User: I'd like to understand what makes a minibinder better against MinD, the putative septum site-determining protein from Bacilli. MinD is an ATPase that helps place the cell-division site.
Target sequence: MGKAYVITSGKGGVGKTTSSANIGTALAMLGKKVCLMDLDIGLRNLDVVLGLDNRIMYDIVDVATGRAKLAQALVKDKRFDDLLYLLPAAQNTDKTALNEEQVVQIVNELKPDFDYVLIDCPAGIEQGFMNAIAGADSAIICNDARNFSCSGC
Starting binder: GESPSDEEAEELAKAIMKALGGMALKEMKEAKKKGKFTEEDFEEFVEDFRFQFKILAAIVLDFDDPEILEEMFEAMVKALKEKYKELQ

Co-folded model of the target and the binder:
Amino acid sequence: MGKAYVITSGKGGVGKTTSSANIGTALAMLGKKVCLMDLDIGLRNLDVVLGLDNRIMYDIVDVATGRAKLAQALVKDKRFDDLLYLLPAAQNTDKTALNEEQVVQIVNELKPDFDYVLIDCPAGIEQGFMNAIAGADSAIICNDARNFSCSGC
Amino acid sequence: GESPSDEEAEELAKAIMKALGGMALKEMKEAKKKGKFTEEDFEEFVEDFRFQFKILAAIVLDFDDPEILEEMFEAMVKALKEKYKELQ
Repeated sequence: MGKAYVITSGKGGVGKTTSSANIGTALAMLGKKVCLMDLDIGLRNLDVVLGLDNRIMYDIVDVATGRAKLAQALVKDKRFDDLLYLLPAAQNTDKTALNEEQVVQIVNELKPDFDYVLIDCPAGIEQGFMNAIAGADSAIICNDARNFSCSGC
Repeated sequence: GESPSDEEAEELAKAIMKALGGMALKEMKEAKKKGKFTEEDFEEFVEDFRFQFKILAAIVLDFDDPEILEEMFEAMVKALKEKYKELQ
């Protein structure tokens, strides 16, 4: 049964998204099966950083609303065979299109098939952040490089 | 749960540093190609990789001793700083 982590630095922007992608990639290089969940709706995100943006058919909102199955929305990163997958963010959708219960359900569906579920959330305290925290077993919060905490959920 | 043995933890720590080091060198070379890469940009870059290293150590090694983690990361910082100077 896989473990879900949300990763936040309190610092927004592209650096956090690149960090989530690098952490997921490093875990895959170590032989772990990883799903990156992108909850940062509306910006060029994990899909662009991973070079997967042309391969997205369905997004996380499609899964949450029953328009797609989870397996249909998952995008494999071919660099790592069956070890690294992206569940992409919704584009052109209201940030309130997902709720905490939907995120929890999707994470629980992912856990049997993955060693790690890494949740990339938007910066700041808002619905996307609350959704990410609800889905995680642990939140890794880094205020700066010398201080971080891991709190269980 | 069971932590990795000392030998397994050492091998995992080396693998983590190799993976991150390779990614960091690649990203630094790409940033230089795209233009200005100031000392301030480099400092932020190092902080991002420090964050990534600490996350991976916590997840994979179940390890969060700040002093030891910083010592392990300092070797990578030294190598990155030398490469940064070389690219200038």
How does the starting design sit?

Expert: It lays two helices against the target. Helix 1 brings A19 and M23 to the target's helical residues N22, T25, A26 and M29, while E27 hydrogen-bonds to the target's N22. Helix 2 runs alongside. Its Q52 hydrogen-bonds to S19 and N22, L56 reaches I23, A26 and L27, and F51, I55 and I59 face a mostly nonpolar patch that includes I7, I23 and I140. K54 lies against F148. Both the complexes and the verdicts on binding come from computer models, not from the bench. The parent is the best design so far, and each trial is compared with it.

User: Trial 1 takes Q to N at position 52. What does that do?

Expert: The Q52N mutation ranks far lower, so the parent stays as it was. In the parent, Q52 on helix 2 hydrogen-bonds to the target's S19 and N22 and also touches I23. N52 keeps the bond to S19 and the contact with I23 but loses N22 altogether. Asparagine carries the same amide on a shorter side chain, so the likely problem is reach.

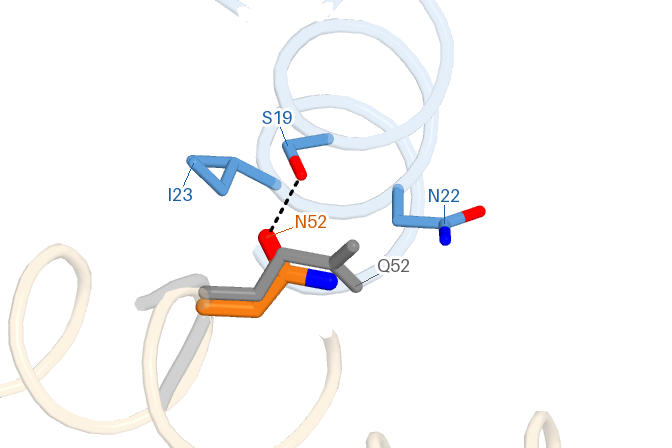
Close-up of Q52N beside the target's S19, N22 and I23, with the old side chain in gray, the new one in orange and the target's residues in blue. Each close-up shows one of several predicted models, with close polar atoms joined by dashes; the text follows the consensus of the predictions, so the two can differ.

User: Trial 2 combines three mutations: A to M at position 19, E to K at position 27 and R to K at position 50. How does the set fare?

Expert: Together, A19M, E27K and R50K weaken the modelled interaction, and the parent is kept. On helix 1, M19 trades the target's A26 for L30 while holding M29, and nearby I16 also gains L30. K27, however, loses the hydrogen bond that E27 makes to N22. On helix 2, R50 only grazes A145, and K50 doesn't reach it. The lost hydrogen bond may matter, but the trial can't separate the three mutations.

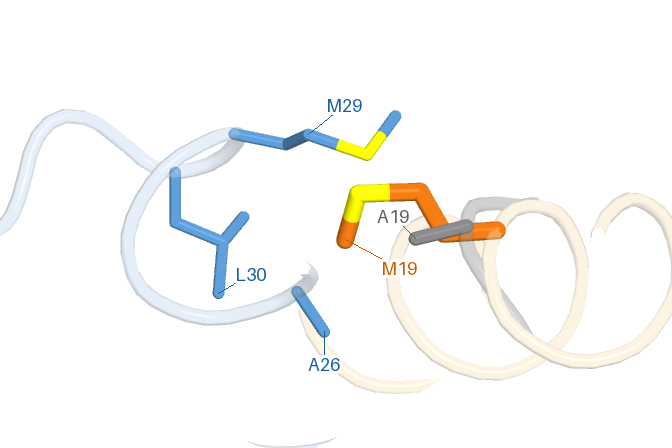
Close-up of A19M with the target's A26, M29 and L30.

User: Trial 3 is a single mutation, F to Q at position 51.

Expert: F51Q leaves the ranking about where it was, so the parent carries on unchanged. F51, on helix 2, packs against the target's I7, S19 and C142. Q51 gives up that packing for slight contacts with C142, D144, A145 and F148. Swapping an aromatic ring for a polar side chain might be expected to cost something here, yet the predictions show no clear penalty, and the contacts don't say why.

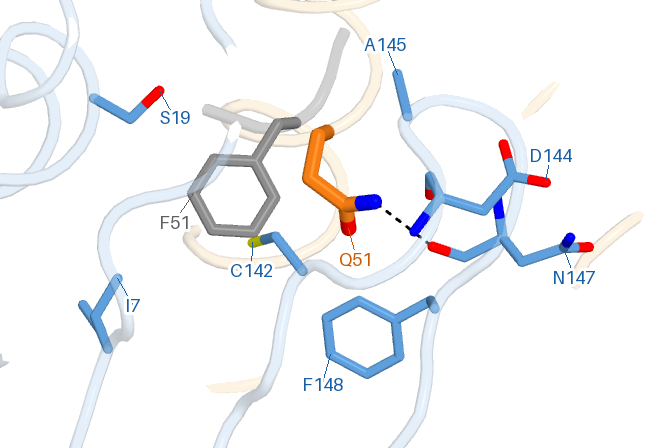
Close-up of F51Q with the target's I7, S19, C142, D144, A145, N147 and F148.

User: Trial 4 goes from V to M at position 60, further along helix 2. Does the longer side chain change anything?

Expert: With V60M, predicted affinity stays roughly level, and the parent is retained. V60 sits at the margin, only just meeting the target's L27. M60 lies against L27, L30 and K32, but A19 on helix 1 loses its contact with A26. The new contacts may be offset by that loss, which would fit a flat result.

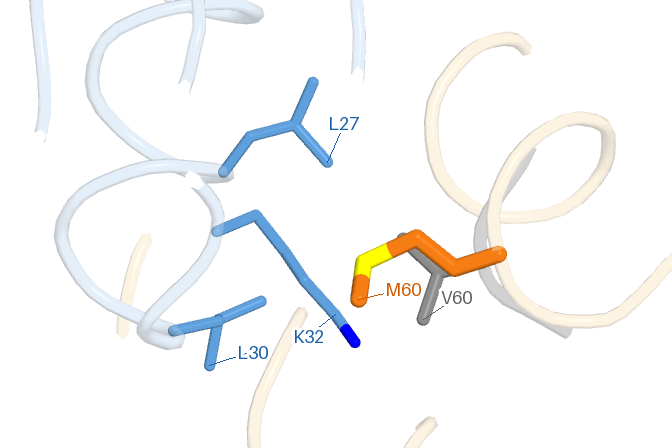
Close-up of V60M with the target's L27, L30 and K32.

User: Trial 5 is E to D at position 70, on helix 3.

Expert: E70D ranks higher than the parent and replaces it, so D70 is carried forward. The contacts offer no explanation: neither E70 nor D70 holds a steady contact with the target. Both are acidic, and aspartate is simply the shorter. The gain is a prediction without a visible cause at the interface.

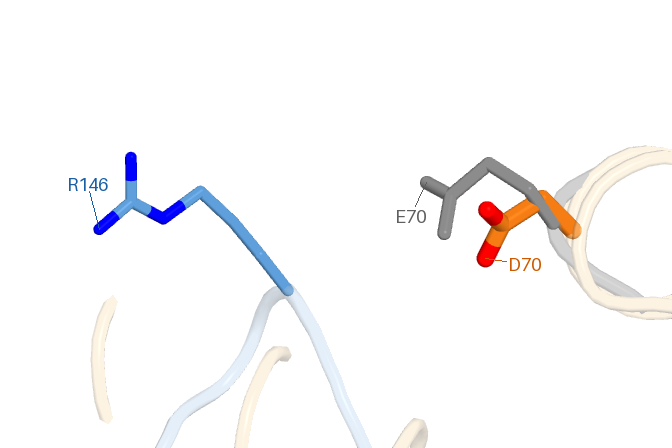
Close-up of E70D with the target's R146.

User: On that D70 parent, trial 6 makes three mutations: E to L at position 27, F to Y at position 51 and I to L at position 55. What comes of them?

Expert: The combination of E27L, F51Y and I55L lowers predicted affinity, and the D70 parent stands. L27 on helix 1 is left with only a faint contact with N22, where E27 had a hydrogen bond. On helix 2, Y51 settles against the target's S19 and C142, although F51 has no steady contact in this parent's model. L55 touches the same I7, I23 and I140 as I55. Leucine's side chain can't hydrogen-bond, so position 27 is a plausible contributor, but the blame can't be assigned.

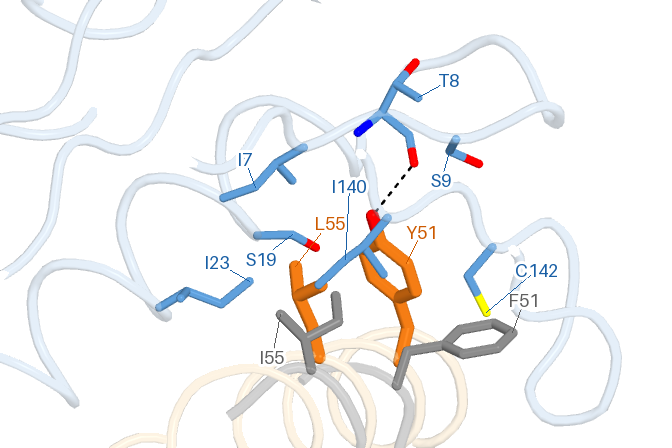
Close-up of F51Y and I55L with the target's I7, T8, S9, S19, I23, I140 and C142.

User: Trial 7 also has three mutations: M to I at position 23, E to P at position 27 and L to A at position 56.

Expert: M23I, E27P and L56A together rank lower, leaving the parent in place. I23 on helix 1 keeps M23's contacts with N22, T25 and A26 and adds M29. P27 loses the hydrogen bond to N22. On helix 2, A56 retains only a slight touch on the target's I23, where L56 also covers A26 and L27. There are gains too: L20 reaches N22 and A26, and K54 hydrogen-bonds to the backbone of R146. Alanine's small side chain probably leaves nonpolar surface uncovered, though its share of the drop is unknown.

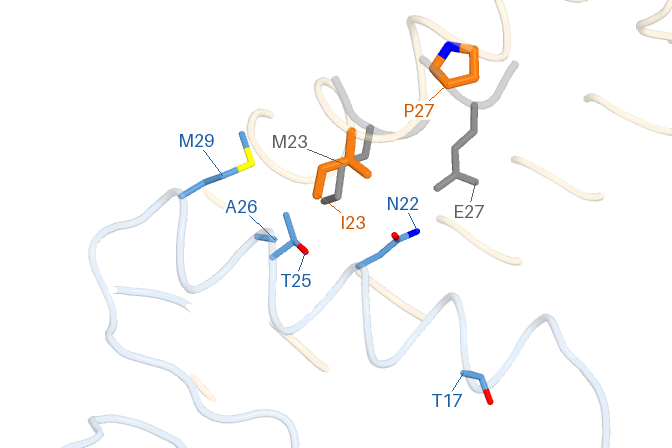
Close-up of M23I and E27P with the target's T17, N22, T25, A26 and M29.

User: Trial 8 changes G to S at position 1, K to R at position 54 and I to T at position 55. Where does this one land?

Expert: G1S, K54R and I55T give a stronger modelled interaction as a set, and all three join D70 in the new parent. S1, in a loop, stays clear of the target, as G1 did. On helix 2, R54 keeps its predecessor's place against F148, and T55 still meets I7, I23 and I140. F51, itself unchanged, gains I140 and F148. That extra nonpolar packing may help, but no trial isolates any of the three mutations.

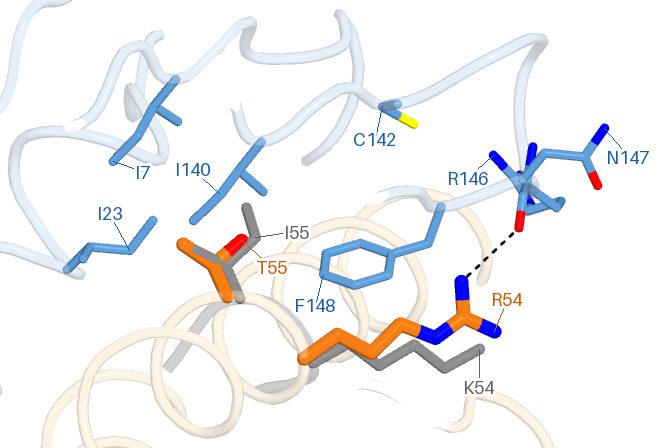
Close-up of I55T and K54R with the target's I7, I23, I140, C142, R146, N147 and F148.

User: Trial 9 tests G to K at position 22 in this updated parent.

Expert: G22K makes no real difference to the ranking, and G22 stays. Glycine has no side chain to offer, and G22 on helix 1 makes no steady contact. K22 does reach the target's M29. A charged lysine beside a nonpolar methionine is probably a modest partner at best, in keeping with the flat prediction.

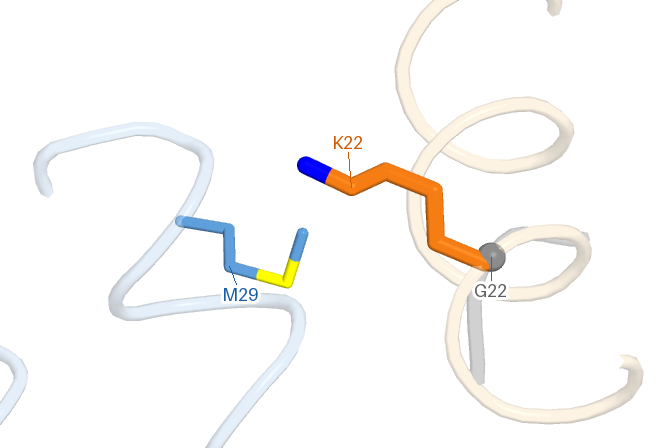
Close-up of G22K with the target's M29.

User: Trial 10 replaces I with S at position 59, on helix 2.

Expert: I59S ranks far lower, and the parent is untouched. I59 packs against the target's Y5, L27, Y116 and I140. For S59 the modelling doesn't settle on a trustworthy placement, so there are no reliable new contacts to compare. Serine is small and polar, and it likely can't replace the nonpolar bulk that isoleucine supplies.

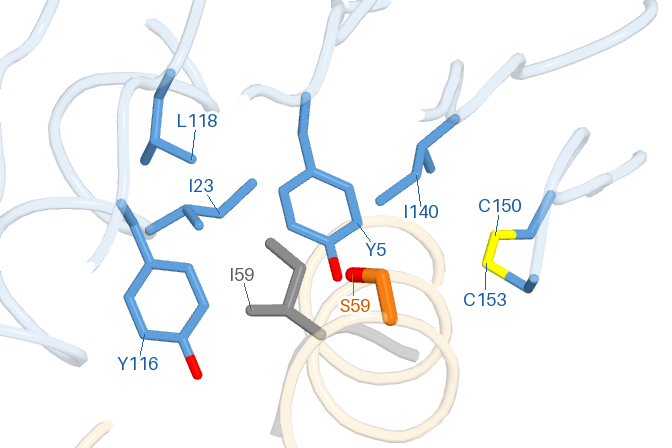
Close-up of I59S, with the variant laid onto the earlier design's pose, beside the target's Y5, I23, Y116, L118, I140, C150 and C153.

User: Trial 11 reverses a charge, with E to K at position 44.

Expert: E44K comes out level with the parent, which is kept. E44, on helix 2, just brushes the target's G13, and K44 has no steady contact. Because the original contact is so slight, there is probably little for the charge change to disturb.

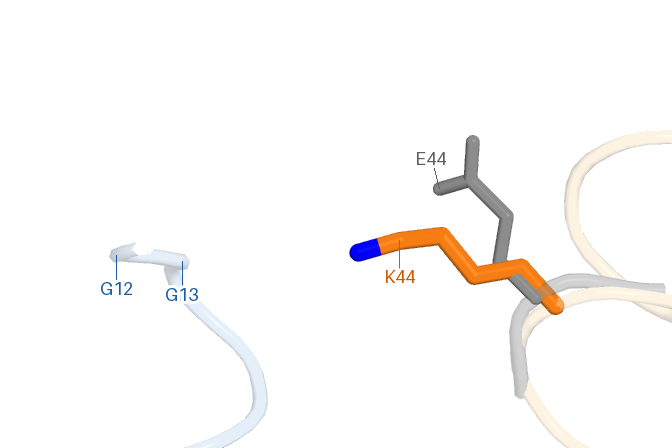
Close-up of E44K with the target's G12 and G13.

User: Trial 12 brings back E to K at position 44, now with M to V at position 23 and F to L at position 63.

Expert: M23V, E44K and F63L together also leave predicted affinity about the same, so the parent continues. V23 on helix 1 holds N22 but drops T25 and A26, as might be expected of a shorter side chain. K44 again makes no steady contact, and position 63, in a loop, has none before or after. T55 also loses I7, and I59 loses I140. Why these losses carry no clear predicted cost isn't evident from the contacts.

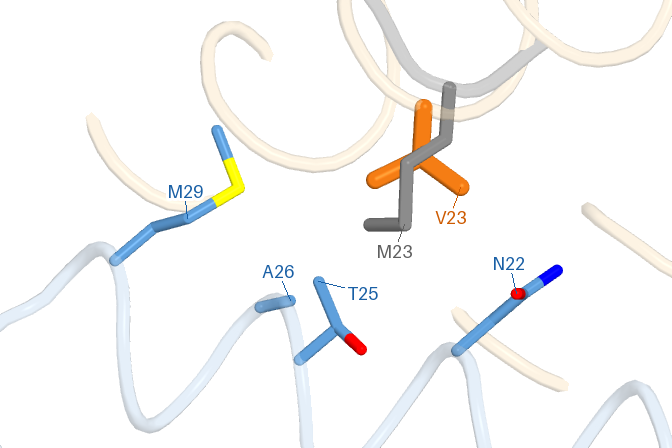
Close-up of M23V with the target's N22, T25, A26 and M29.

User: Trial 13 returns to position 52, this time Q to K, along with E to V at position 2 and D to N at position 64.

Expert: E2V, Q52K and D64N as a group weaken the modelled interaction, and the parent remains. K52 still touches S19, N22 and I23 and hydrogen-bonds to N22, but the bond to S19 is gone. V2, in a loop, is as free of the target as E2 was, and N64 repeats D64's light touch on F148 and C150. The visible change is therefore at position 52, where the lost hydrogen bond may count, though the grouping leaves room for doubt.

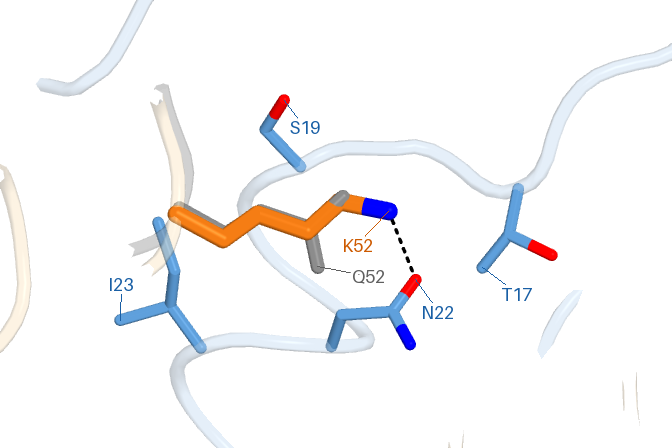
Close-up of Q52K with the target's T17, S19, N22 and I23.

User: Trial 14 is A to E at position 15, near the start of the helix 1 contact face.

Expert: A15E neither raises nor lowers the ranking appreciably, and A15 is retained. A15 skims the target's L30, while E15 packs against it more fully. Meanwhile, T55 on helix 2 loses I7. A charged side chain gains little from a nonpolar leucine, which may be why the added contact brings no predicted benefit.

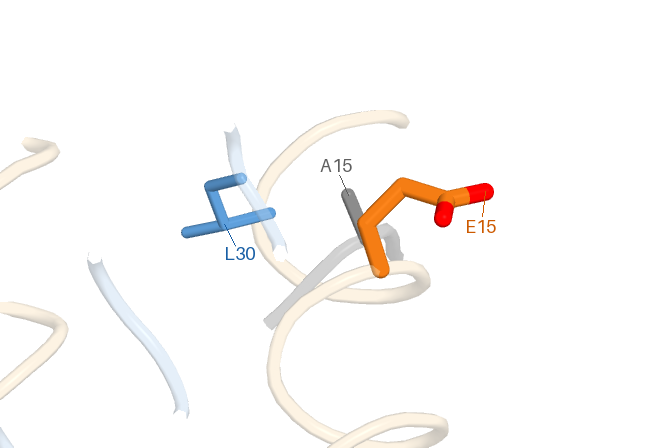
Close-up of A15E with the target's L30.

User: Trial 15 has M to V at position 23, M to Q at position 28 and Q to E at position 52. What do the models say?

Expert: The trio M23V, M28Q and Q52E causes a large drop in predicted affinity, and the parent holds. E52 keeps its hydrogen bond to S19 and its contact with I23 but loses N22. On helix 1, V23 has no steady contact, E27 loses its hydrogen bond to N22, and position 28 is off the target both before and after. T55 gives up I7 as well. Swapping glutamine's neutral amide for a negative charge may upset the polar contacts around N22, but the trial doesn't isolate that change.

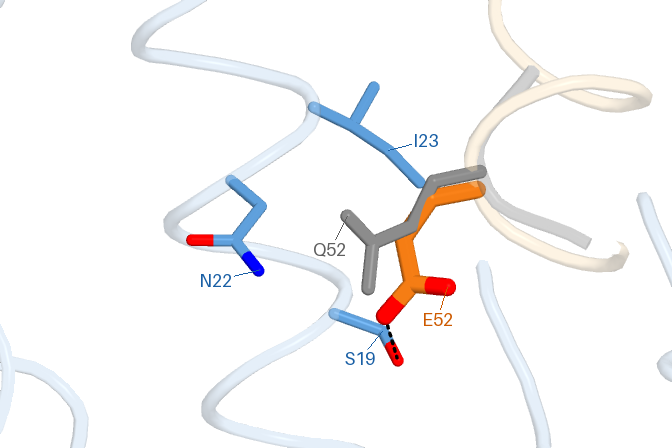
Close-up of Q52E with the target's S19, N22 and I23.

User: Trial 16 enlarges a side chain on helix 2, A to L at position 58.

Expert: A58L ranks about even with the parent, so A58 stays. A58 packs on the target's C150, and L58 extends to I140 and F148 too. T55, however, loses I7. The larger nonpolar side chain finds more surface, but the lost contact may offset it.

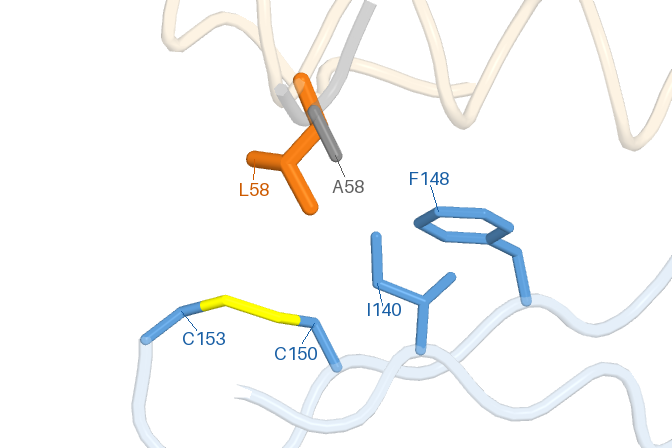
Close-up of A58L with the target's I140, F148, C150 and C153.

User: Which design stands as the overall best, and how does it compare with the start?

Expert: It is the parent from trial 8, carrying E70D, G1S, K54R and I55T. It ranks far higher than the starting design, and its interface is modelled with confidence.
Final binder: SESPSDEEAEELAKAIMKALGGMALKEMKEAKKKGKFTEEDFEEFVEDFRFQFRTLAAIVLDFDDPEILDEMFEAMVKALKEKYKELQ

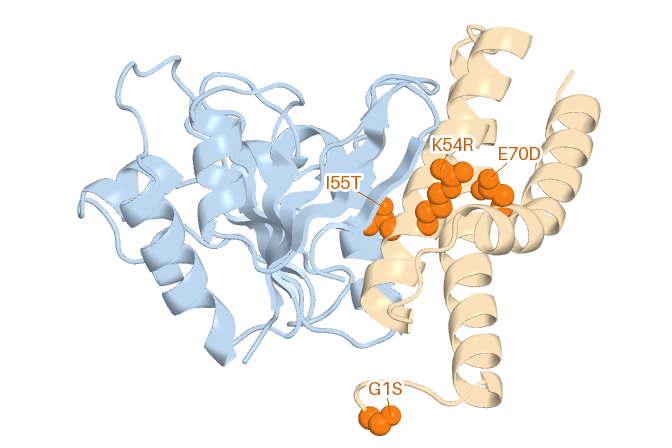
The whole final complex, with the target in pale blue, the binder in pale orange and the side chains that differ from the start shown as orange spheres.

User: So what does this target want from a binder?

Expert: The predictions favor two helices with a nonpolar core and a few well-placed polar contacts. The clearest lessons are on helix 2. Position 59 wants a bulky nonpolar side chain facing Y5, L27, Y116 and I140; small, polar serine is strongly disfavored. Position 52 wants glutamine, which reaches both S19 and N22. Asparagine alone does far worse, and the lysine and glutamate versions also fall, though in mixed sets.

Other preferences are less certain. Keeping E27 for its hydrogen bond to N22 looks sensible, since lysine, leucine and proline all appear in weaker sets. Leucine at 56 covers I23, A26 and L27, and the one set that trims it to alanine ranks lower. Threonine at 55 and arginine at 54 belong to a favored set, but neither is proven alone. E47 forms a modelled salt bridge with the target's R146, which argues for keeping an acidic residue there, though no trial tests it.

Several positions look tolerant: 15, 22, 44, 58 and 60 accept single mutations with little predicted change, and so does F51Q in the starting design. Extra contacts there don't reliably help. E70D is the reverse, a predicted gain with no contact to explain it. What to avoid, then, is shortening or charging position 52, putting a small polar residue at 59, and judging a mutation by its contacts alone. K26 also sits near the target's R79, a pairing of like charges that remains untested.